Q: The target is the head-tail adaptor protein of the Rhizobium/Agrobacterium group: MTGGGDLRRSFGFWKPTDSNDGFGTVIPGAGPPALQFTTAGRFRVLNGDEIFLNGVVSGTRMVEVTIRMQPKSKGVNTTWFMRDTRDNRRYNIKLMTPSEKGDFISFRAEEGKP

The starting nanobody is: QVQLQESGGGLVQAGGSLRLSCTTSGLTSSIELLSWFRQAPGEEREFVGAIITGTGSTDYADSVKGRFTISRDNAKNTFYLQMNSLKTEDTAVYYCAALVASPYSYDYIVTYWGQGTQVTVSS

Backbone model:
Amino acid sequence: MTGGGDLRRSFGFWKPTDSNDGFGTVIPGAGPPALQFTTAGRFRVLNGDEIFLNGVVSGTRMVEVTIRMQPKSKGVNTTWFMRDTRDNRRYNIKLMTPSEKGDFISFRAEEGKP
Amino acid sequence: QVQLQESGGGLVQAGGSLRLSCTTSGLTSSIELLSWFRQAPGEEREFVGAIITGTGSTDYADSVKGRFTISRDNAKNTFYLQMNSLKTEDTAVYYCAALVASPYSYDYIVTYWGQGTQVTVSS
């Protein structure tokens, strides 16, 4: 084991897209999600003391994904989701926290349906 | 459905180069992401690098940045992993994996895996 900062997994970051009703009205978030980038990341399942993210429902798995801060991560917000590229598990971003030095950013996320 | 076949593995001396190929067939236009993974004996399969087919954007694991490059040849439905300045720690079975998003199933995502190709780097 190379330590807690081991970025051995890969996550795809997906942005919601809009659709319309055929009359020019934009329907936010109703379009197919678009893969924006992938990056190496560290994955950790949160314990009970760490699950204070906005009243998380019991039985929902909460995780932390940590990546290097990089230009392509600057647009990520809590409407986006991540997928582990190995097993396709989806993680809906709830909180983003840059590290103290600004060299990493952590995403606290709720495991979603596939 | 998408099928993947890796090729180009073999024995190479440290400091040498090798190019792996991942030939894709089937519904190849549905591939959103082409990734390379590797697995050494007794270890978990680890990420090497990936390319987003729609944009050409690439990303690499820190251990291979600057030495490995992913490219594609759309006419041959083939993706490549160019491996330069090889080290003994690069010895592994290399797998390509294709992430496919179905246009008919709104959140349906499947990853297809190749069978792997052995790369052995001797000192």
């Amino acid at each position: 084991m190379t330590g807690g900062g081991d970025l051995r997994r890969s996550f795809g970051f997906w942005k919601p897209t809009d659709s319309n009703d055929g009359f020019g009205t934009v329907i936010p978030g109703a379009g197919p999600p678009a893969l924006q980038f992938t990056t190496a990341g560290r994955f950790r399942v949160l314990n009970g003391d760490e699950i204070f993210l906005n009243g998380v429902v019991s039985g929902t798995r909460m995780v932390e994904v940590t990546i290097r801060m990089q230009p392509k991560s600057k647009g990520v917000n809590t409407t986006w989701f991540m997928r582990d590229t190995r097993d396709n598990r989806r993680y809906n971003i709830k909180l983003m926290t840059p590290s103290e030095k600004g060299d990493f950013i952590s995403f606290r996320a709720e495991e979603g349906k596939p | 459905q998408v099928q993947l076949q890796e090729s180009g593995g073999g024995l190479v001396q440290a400091g040498g180069s090798l190019r792996l190929s991942c030939t894709t067939s089937g519904l190849t236009s549905s591939i959103e992401l082409l990734s390379w993974f590797r697995q050494a004996p007794g270890e978990e399969r680890e990420f090497v690098g990936a390319i987003i087919t729609g944009t050409g954007s690439t990303d690499y694991a820190d251990s291979v940045k600057g030495r490995f490059t992913i490219s594609r040849d759309n006419a041959k439905n083939t993706f490549y992993l160019q491996m330069n300045s090889l080290k003994t720690e690069d010895t592994a079975v290399y797998y390509c994996a294709a992430l496919v998003a179905s246009p008919y199933s709104y959140d349906y995502i499947v990853t297809y895996w190749g069978q792997g190709t052995q790369v052995t780097v001797s000192s």

Where do they meet?

A: All structures and binding effects here are computed; none is measured. With each chain numbered sequentially, the nanobody's CDR1 and CDR2 cover the target strand around Leu35 and Thr38, CDR3 meets target Trp14, Arg83 and Asn88, and the framework reaches target Arg8, Arg68 and Arg86. Each mutant edits the template, the best nanobody so far.

Q: What do Leu33→Ser and Val110→Ile do?

A: Leu33 rests against target Leu35, Thr38 and Thr85; Val110 grazes target Asn88. The pair is predicted to be very damaging, leaving no reliable pose. Small, polar serine probably sacrifices hydrophobic packing.

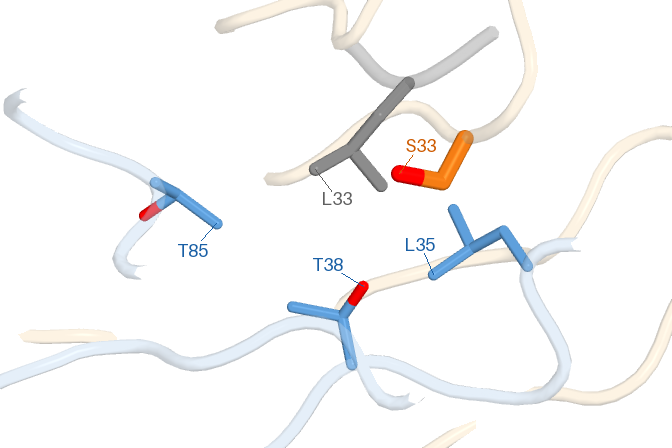
Leu33→Ser, old side chain gray and new orange, with target Leu35, Thr38 and Thr85 in blue. Throughout, dashed lines are the polar contacts of just the one model drawn; some don't hold up in repeat predictions, and the text doesn't count them.

Q: And Ile109→Gly with Thr111→Asp?

A: In CDR3, Ile109 lies against target Arg83 and Asn88, and Thr111 hydrogen-bonds to the latter. This mutant is far inferior by the score. Its placement is uncertain, but glycine may remove packing and loosen the loop.

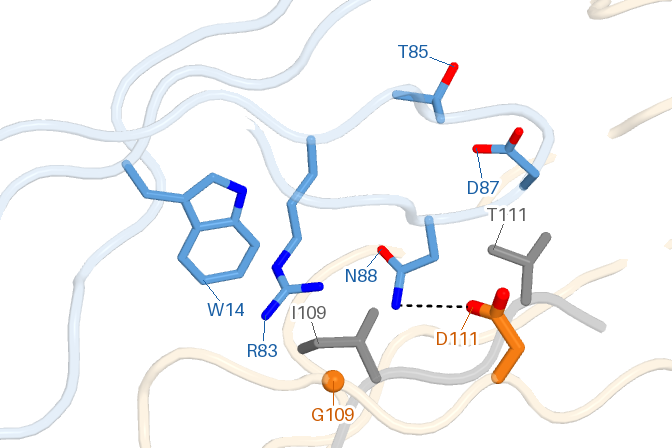
Ile109→Gly and Thr111→Asp near target Arg83 and Asn88.

Q: What about Asp59→Gln with Ile109→Gln?

A: Asp59 in CDR2 touches target Thr38 and Thr39 and salt-bridges target Lys72; Ile109 meets target Arg83 and Asn88. A much weaker binder is expected. No clear pose emerges; losing either charge or hydrophobic surface could matter.

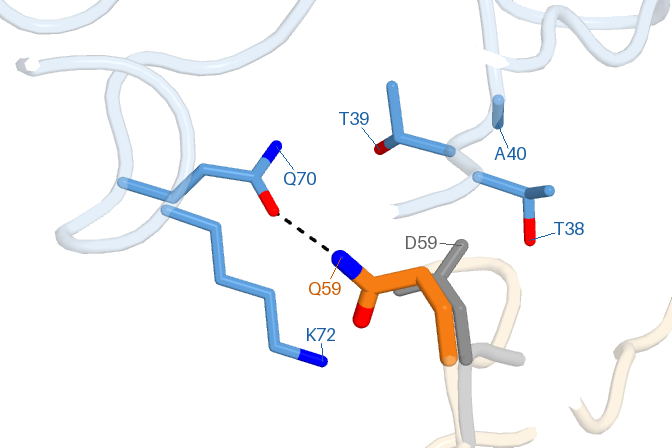
Asp59→Gln near target Thr38, Thr39 and Lys72.

Q: Ile109→Trp and Val110→Tyr?

A: Both original residues adjoin target Asn88, Val110 only marginally. The edits are predicted to impair binding severely. The pose is unresolved, perhaps because neighboring aromatic rings crowd the loop.

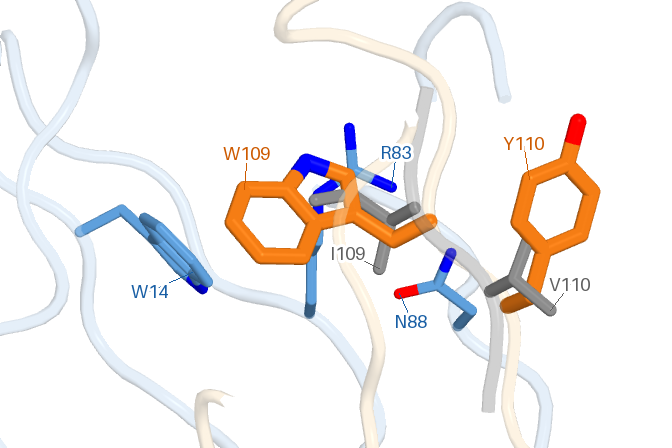
Ile109→Trp and Val110→Tyr near target Trp14, Arg83 and Asn88.

Q: How do Leu99→Phe and Val110→Thr fare?

A: Leu99 in CDR3 leans on target Trp14, while Val110 skims target Asn88. The combination is predicted to be very harmful. There is no dependable pose, though phenylalanine may be too bulky.

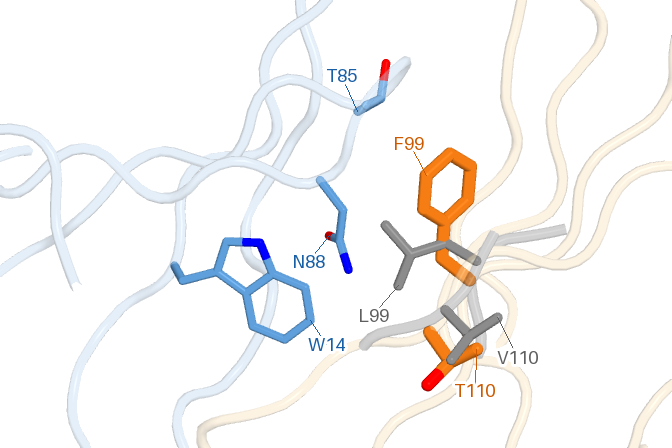
Leu99→Phe and Val110→Thr near target Trp14, Thr85 and Asn88.

Q: And Leu33→Ala with Leu99→Val?

A: Leu33 covers target Leu35, Thr38 and Thr85, and Leu99 target Trp14. By the score, the mutant is far inferior. It cannot be placed confidently; shortening both leucines plausibly leaves gaps.

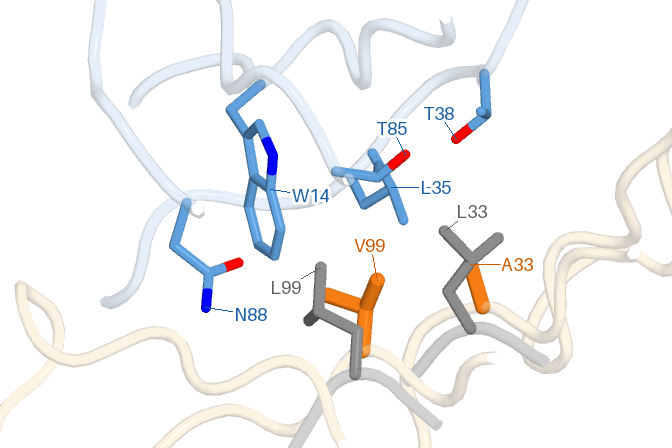
Leu33→Ala and Leu99→Val near target Trp14, Leu35 and Thr38.

Q: What of Leu99→Tyr and Tyr104→Ser?

A: Leu99 contacts target Trp14, whereas Tyr104 has no lasting partner. Predicted binding is greatly impaired, with no settled pose. A ring at position 99 is again a suspect, though not isolated.

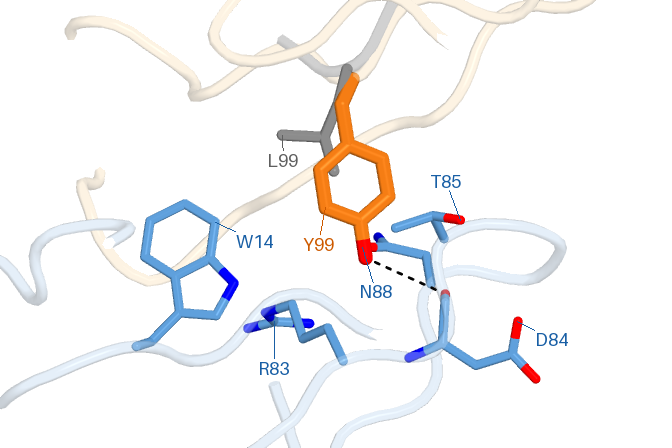
Leu99→Tyr near target Trp14, Thr85 and Asn88.

Q: Ala50→Gly with Thr111→Pro?

A: Ala50 in CDR2 brushes target Thr38, and Thr111 hydrogen-bonds to target Asn88. This is expected to be a weaker binder. Its pose is doubtful, but proline lacks threonine's hydroxyl and may distort the backbone.

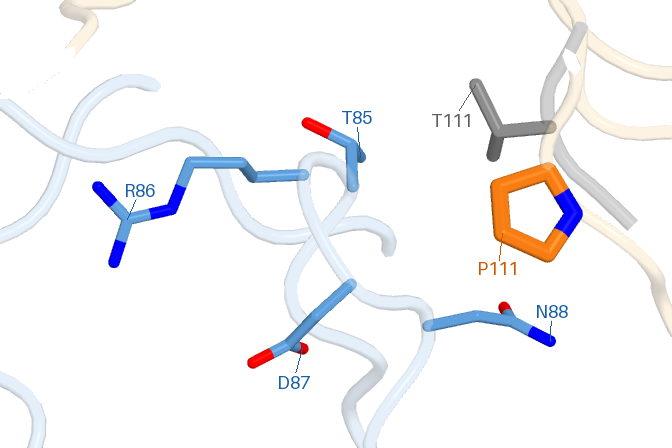
Thr111→Pro near target Thr85 and Asn88.

Q: How about Leu33→Phe with Val110→Ile?

A: Leu33 sits among target Leu35, Thr38 and Thr85; Val110 hardly reaches target Asn88. The edits are predicted to be highly damaging, without a trustworthy pose. Phenylalanine may overfill the space, although Val110→Ile, shared with the serine mutant, could contribute.

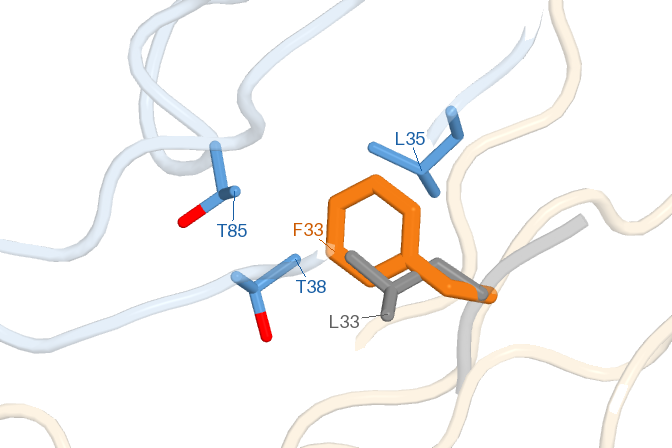
Leu33→Phe near target Leu35, Thr38 and Thr85.

Q: And Asp59→Leu with Asp107→Thr?

A: These aspartates form salt bridges with target Lys72 and Arg90, respectively. The mutant is expected to bind much more weakly. No firm pose results, possibly because both polar pairings are removed.

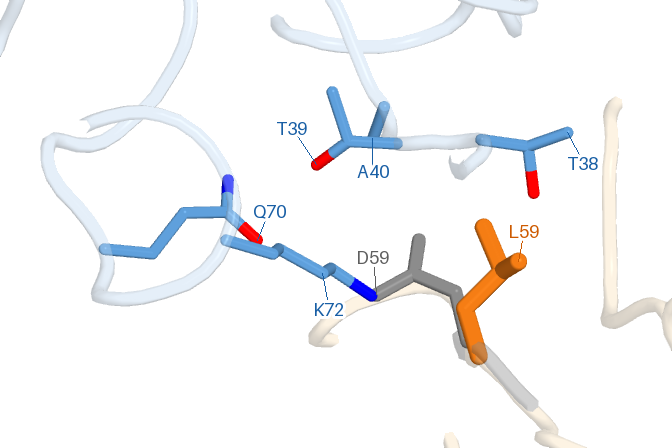
Asp59→Leu overlaid on the template's pose, near target Thr38 and Lys72.

Q: What do Glu32→Leu and Ser57→Gln do?

A: Glu32 in CDR1 grazes target Trp14 and Leu35; Ser57 in CDR2 has no stable contact. The pair is predicted to improve binding, and this becomes the template. Leu32 settles against target Trp14, and Gln57 hydrogen-bonds to target Thr38's backbone. Hydrophobic cover for the ring, glutamine's longer reach, or both may outweigh binder Lys65 now approaching the likewise positive target Arg68.

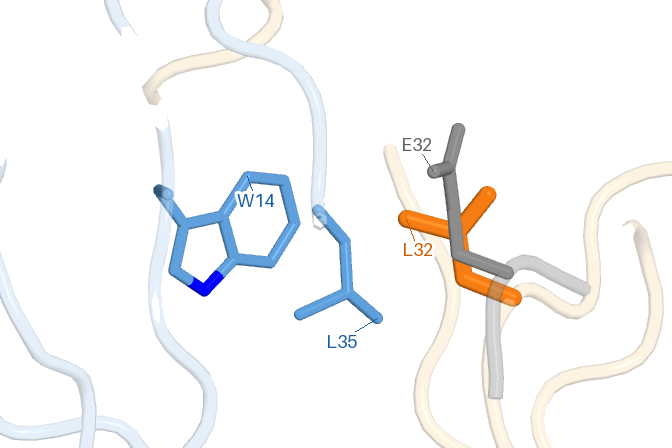
Glu32→Leu near target Trp14 and Leu35.

Q: Ile52→Val with Leu99→Tyr?

A: Ile52 in CDR2 nestles against target Leu35, Phe37 and Thr38, and Leu99 against target Trp14. The mutant is far inferior to the new template by the score, and lacks a reliable pose. Valine may thin the packing, while tyrosine may again be oversized.

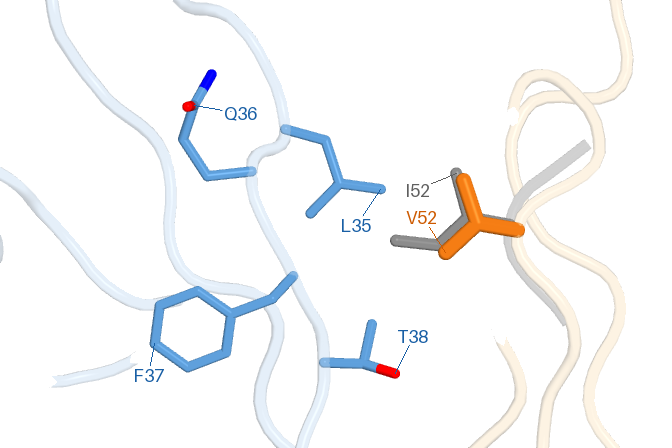
Ile52→Val overlaid on the template's pose, near target Leu35, Phe37 and Thr38.

Q: What about Asp59→Asn and Leu99→Asn?

A: In this template, Asp59 touches target Thr38 and Thr39 and hydrogen-bonds to target Ala40's backbone; Leu99 meets target Trp14. The edits are predicted to be advantageous, and both carry forward. Asn59 hydrogen-bonds to target Thr38's side chain and backbone, and Asn99 to target Asn88 and Thr85's backbone. Binder Ile109 and Thr111 also gain hydrogen bonds, and Phe47 reaches target Ala40. Short amides, which both donate and accept hydrogen bonds, seem to suit these polar patches.

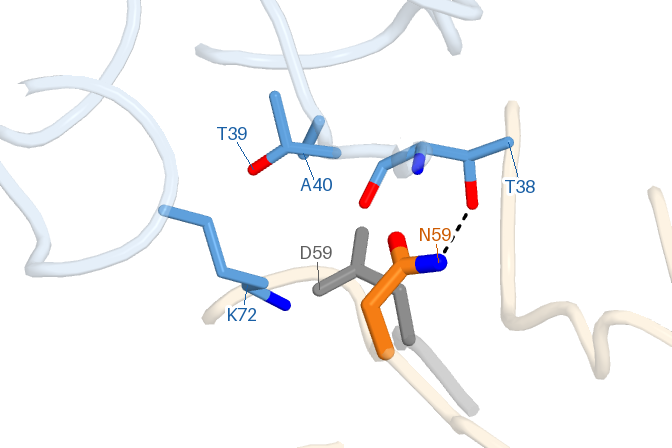
Asp59→Asn near target Thr38, Thr39 and Ala40.

Q: And Leu33→Ile with Tyr108→Asp?

A: Leu33 now contacts target Thr38 and Thr85, while Tyr108 in CDR3 has no consistent partner. Superior by the score, this mutant becomes the template. Ile33 fits against target Leu35 and Thr38, and Asp108 salt-bridges target Lys113, though binder Tyr106 leaves target Pro33. The charge pair or the reshaped packing could explain the gain.

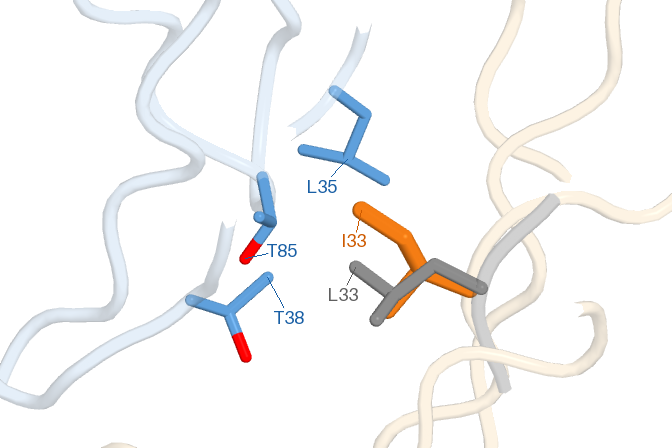
Leu33→Ile near target Leu35, Thr38 and Thr85.

Q: How do Ile33→Val and Asp108→Tyr fare?

A: Ile33 touches target Leu35 and Thr38; Asp108 pairs with target Lys113. The edits are predicted to be very harmful. Val33 keeps only target Thr38, and Tyr108 finds no steady partner. These losses apparently outweigh a new salt bridge from binder Asp107 to target Arg83.

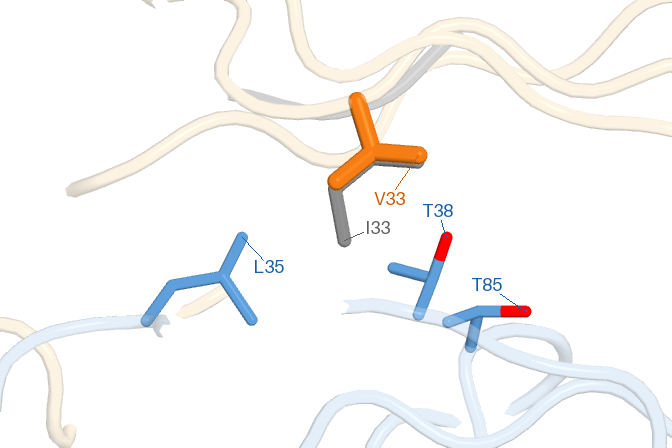
Ile33→Val near target Leu35, Thr38 and Thr85.

Q: Asn99→Gln with Tyr106→Leu?

A: Asn99 hydrogen-bonds to target Thr85 and Asn88; Tyr106 brushes target Arg83. A far weaker binder is expected. Leu106 meets target Pro32, and Gln99 keeps the Asn88 bond but loses the one to Thr85's backbone. Binder Asn59 and Thr111 lose hydrogen bonds too, suggesting that glutamine's extra length may unsettle the network.

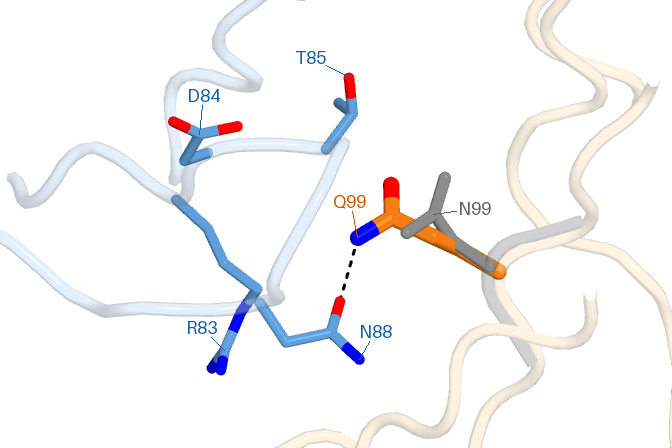
Asn99→Gln near target Thr85 and Asn88.

Q: What of Gln57→Gly and Asn99→Val?

A: Gln57 hydrogen-bonds to target Thr38's backbone and touches target Lys72; Asn99 links target Thr85 and Asn88. The pair is predicted to impair binding. Gly57 loses contact, and Val99 merely rests on target Thr85. Other contacts shift both ways, but lost hydrogen bonds, including those of binder Asp107 and Ile109, probably dominate.

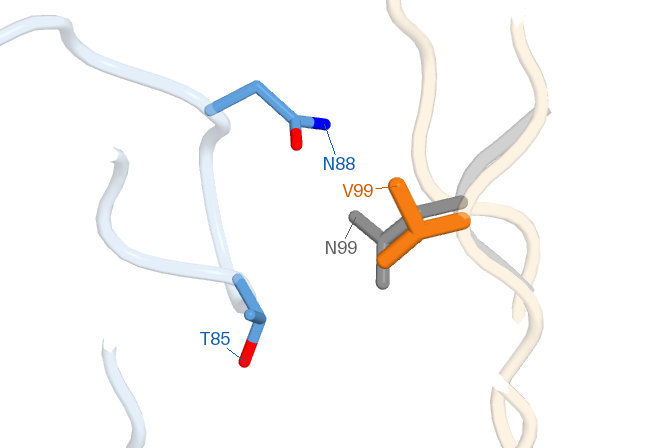
Asn99→Val near target Thr85 and Asn88.

Q: And Asn59→Tyr with Ile109→Phe?

A: Asn59 hydrogen-bonds to target Thr38, and Ile109 lies along target Arg83 and Asn88. Together the edits are predicted to be severely damaging. No convincing pose remains; either ring might be too large.

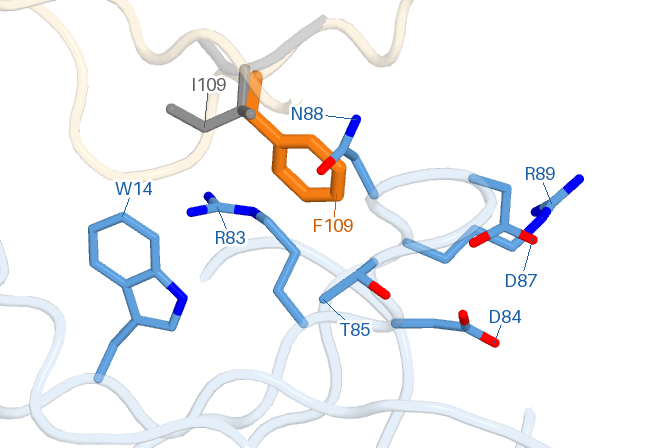
Ile109→Phe overlaid on the template's pose, near target Arg83 and Asn88.

Q: How about Val110→Leu with Thr111→Tyr?

A: Val110 skims target Asn88, while Thr111 hydrogen-bonds to it and to target Thr85's backbone. The result is far inferior by the score. Leu110 stays peripheral, and Tyr111 presses on target Asp87 and Asn88 without those hydrogen bonds, the likelier cause of the loss.

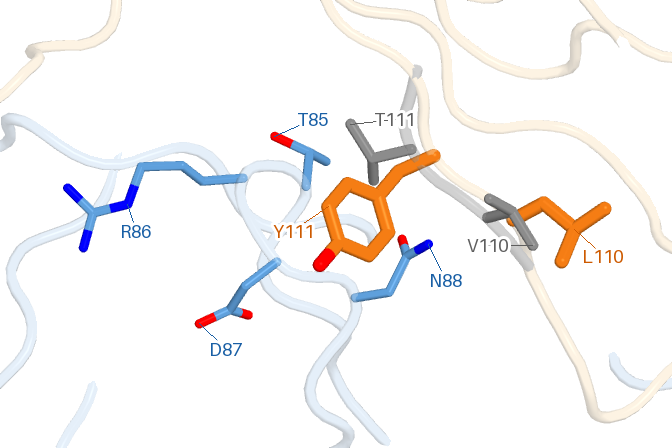
Val110→Leu and Thr111→Tyr near target Thr85, Asp87 and Asn88.

Q: Which design is best overall?

A: The template carrying Glu32→Leu, Leu33→Ile, Ser57→Gln, Asp59→Asn, Leu99→Asn and Tyr108→Asp. It has a confidently modelled interface and is expected to be a much stronger binder than the starting nanobody.

Its sequence is: QVQLQESGGGLVQAGGSLRLSCTTSGLTSSILILSWFRQAPGEEREFVGAIITGTGQTNYADSVKGRFTISRDNAKNTFYLQMNSLKTEDTAVYYCAANVASPYSYDDIVTYWGQGTQVTVSS

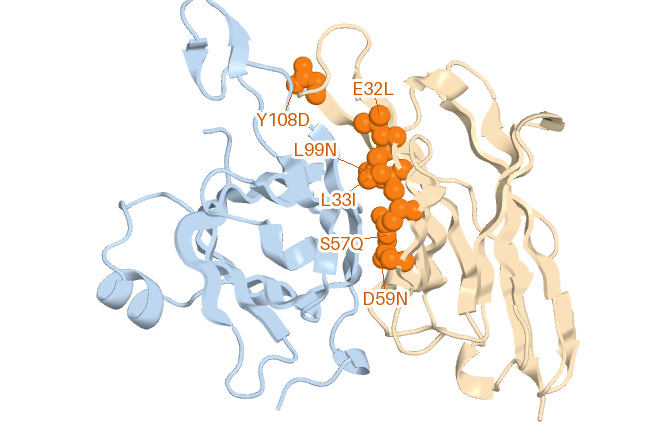
The final complex, target pale blue and binder pale orange, with changed side chains as orange spheres.

Q: What does this target want from a binder?

A: Because the edits come in pairs, individual preferences are inferences. The predictions favor medium-sized aliphatic side chains for packing: Leu32 on target Trp14, Ile33 and Ile52 around target Leu35, and Ile109 against target Arg83 and Asn88.

They also favor polar groups of matching reach: Gln57 and Asn59 for target Thr38, Asn99 and Thr111 for target Thr85 and Asn88, and negative Asp108 for target Lys113. The unedited framework adds Phe47 along target Arg8 to Ser10, Asp62 opposite target Arg68, and Trp113 on target Arg86.

They disfavor aromatic rings at binder positions 33, 59, 99, 109 and 111, smaller side chains at 33, 52 and 109, glutamine at 59, 99 or 109, and giving up the hydrogen bonds to target Thr38, Thr85 and Asn88.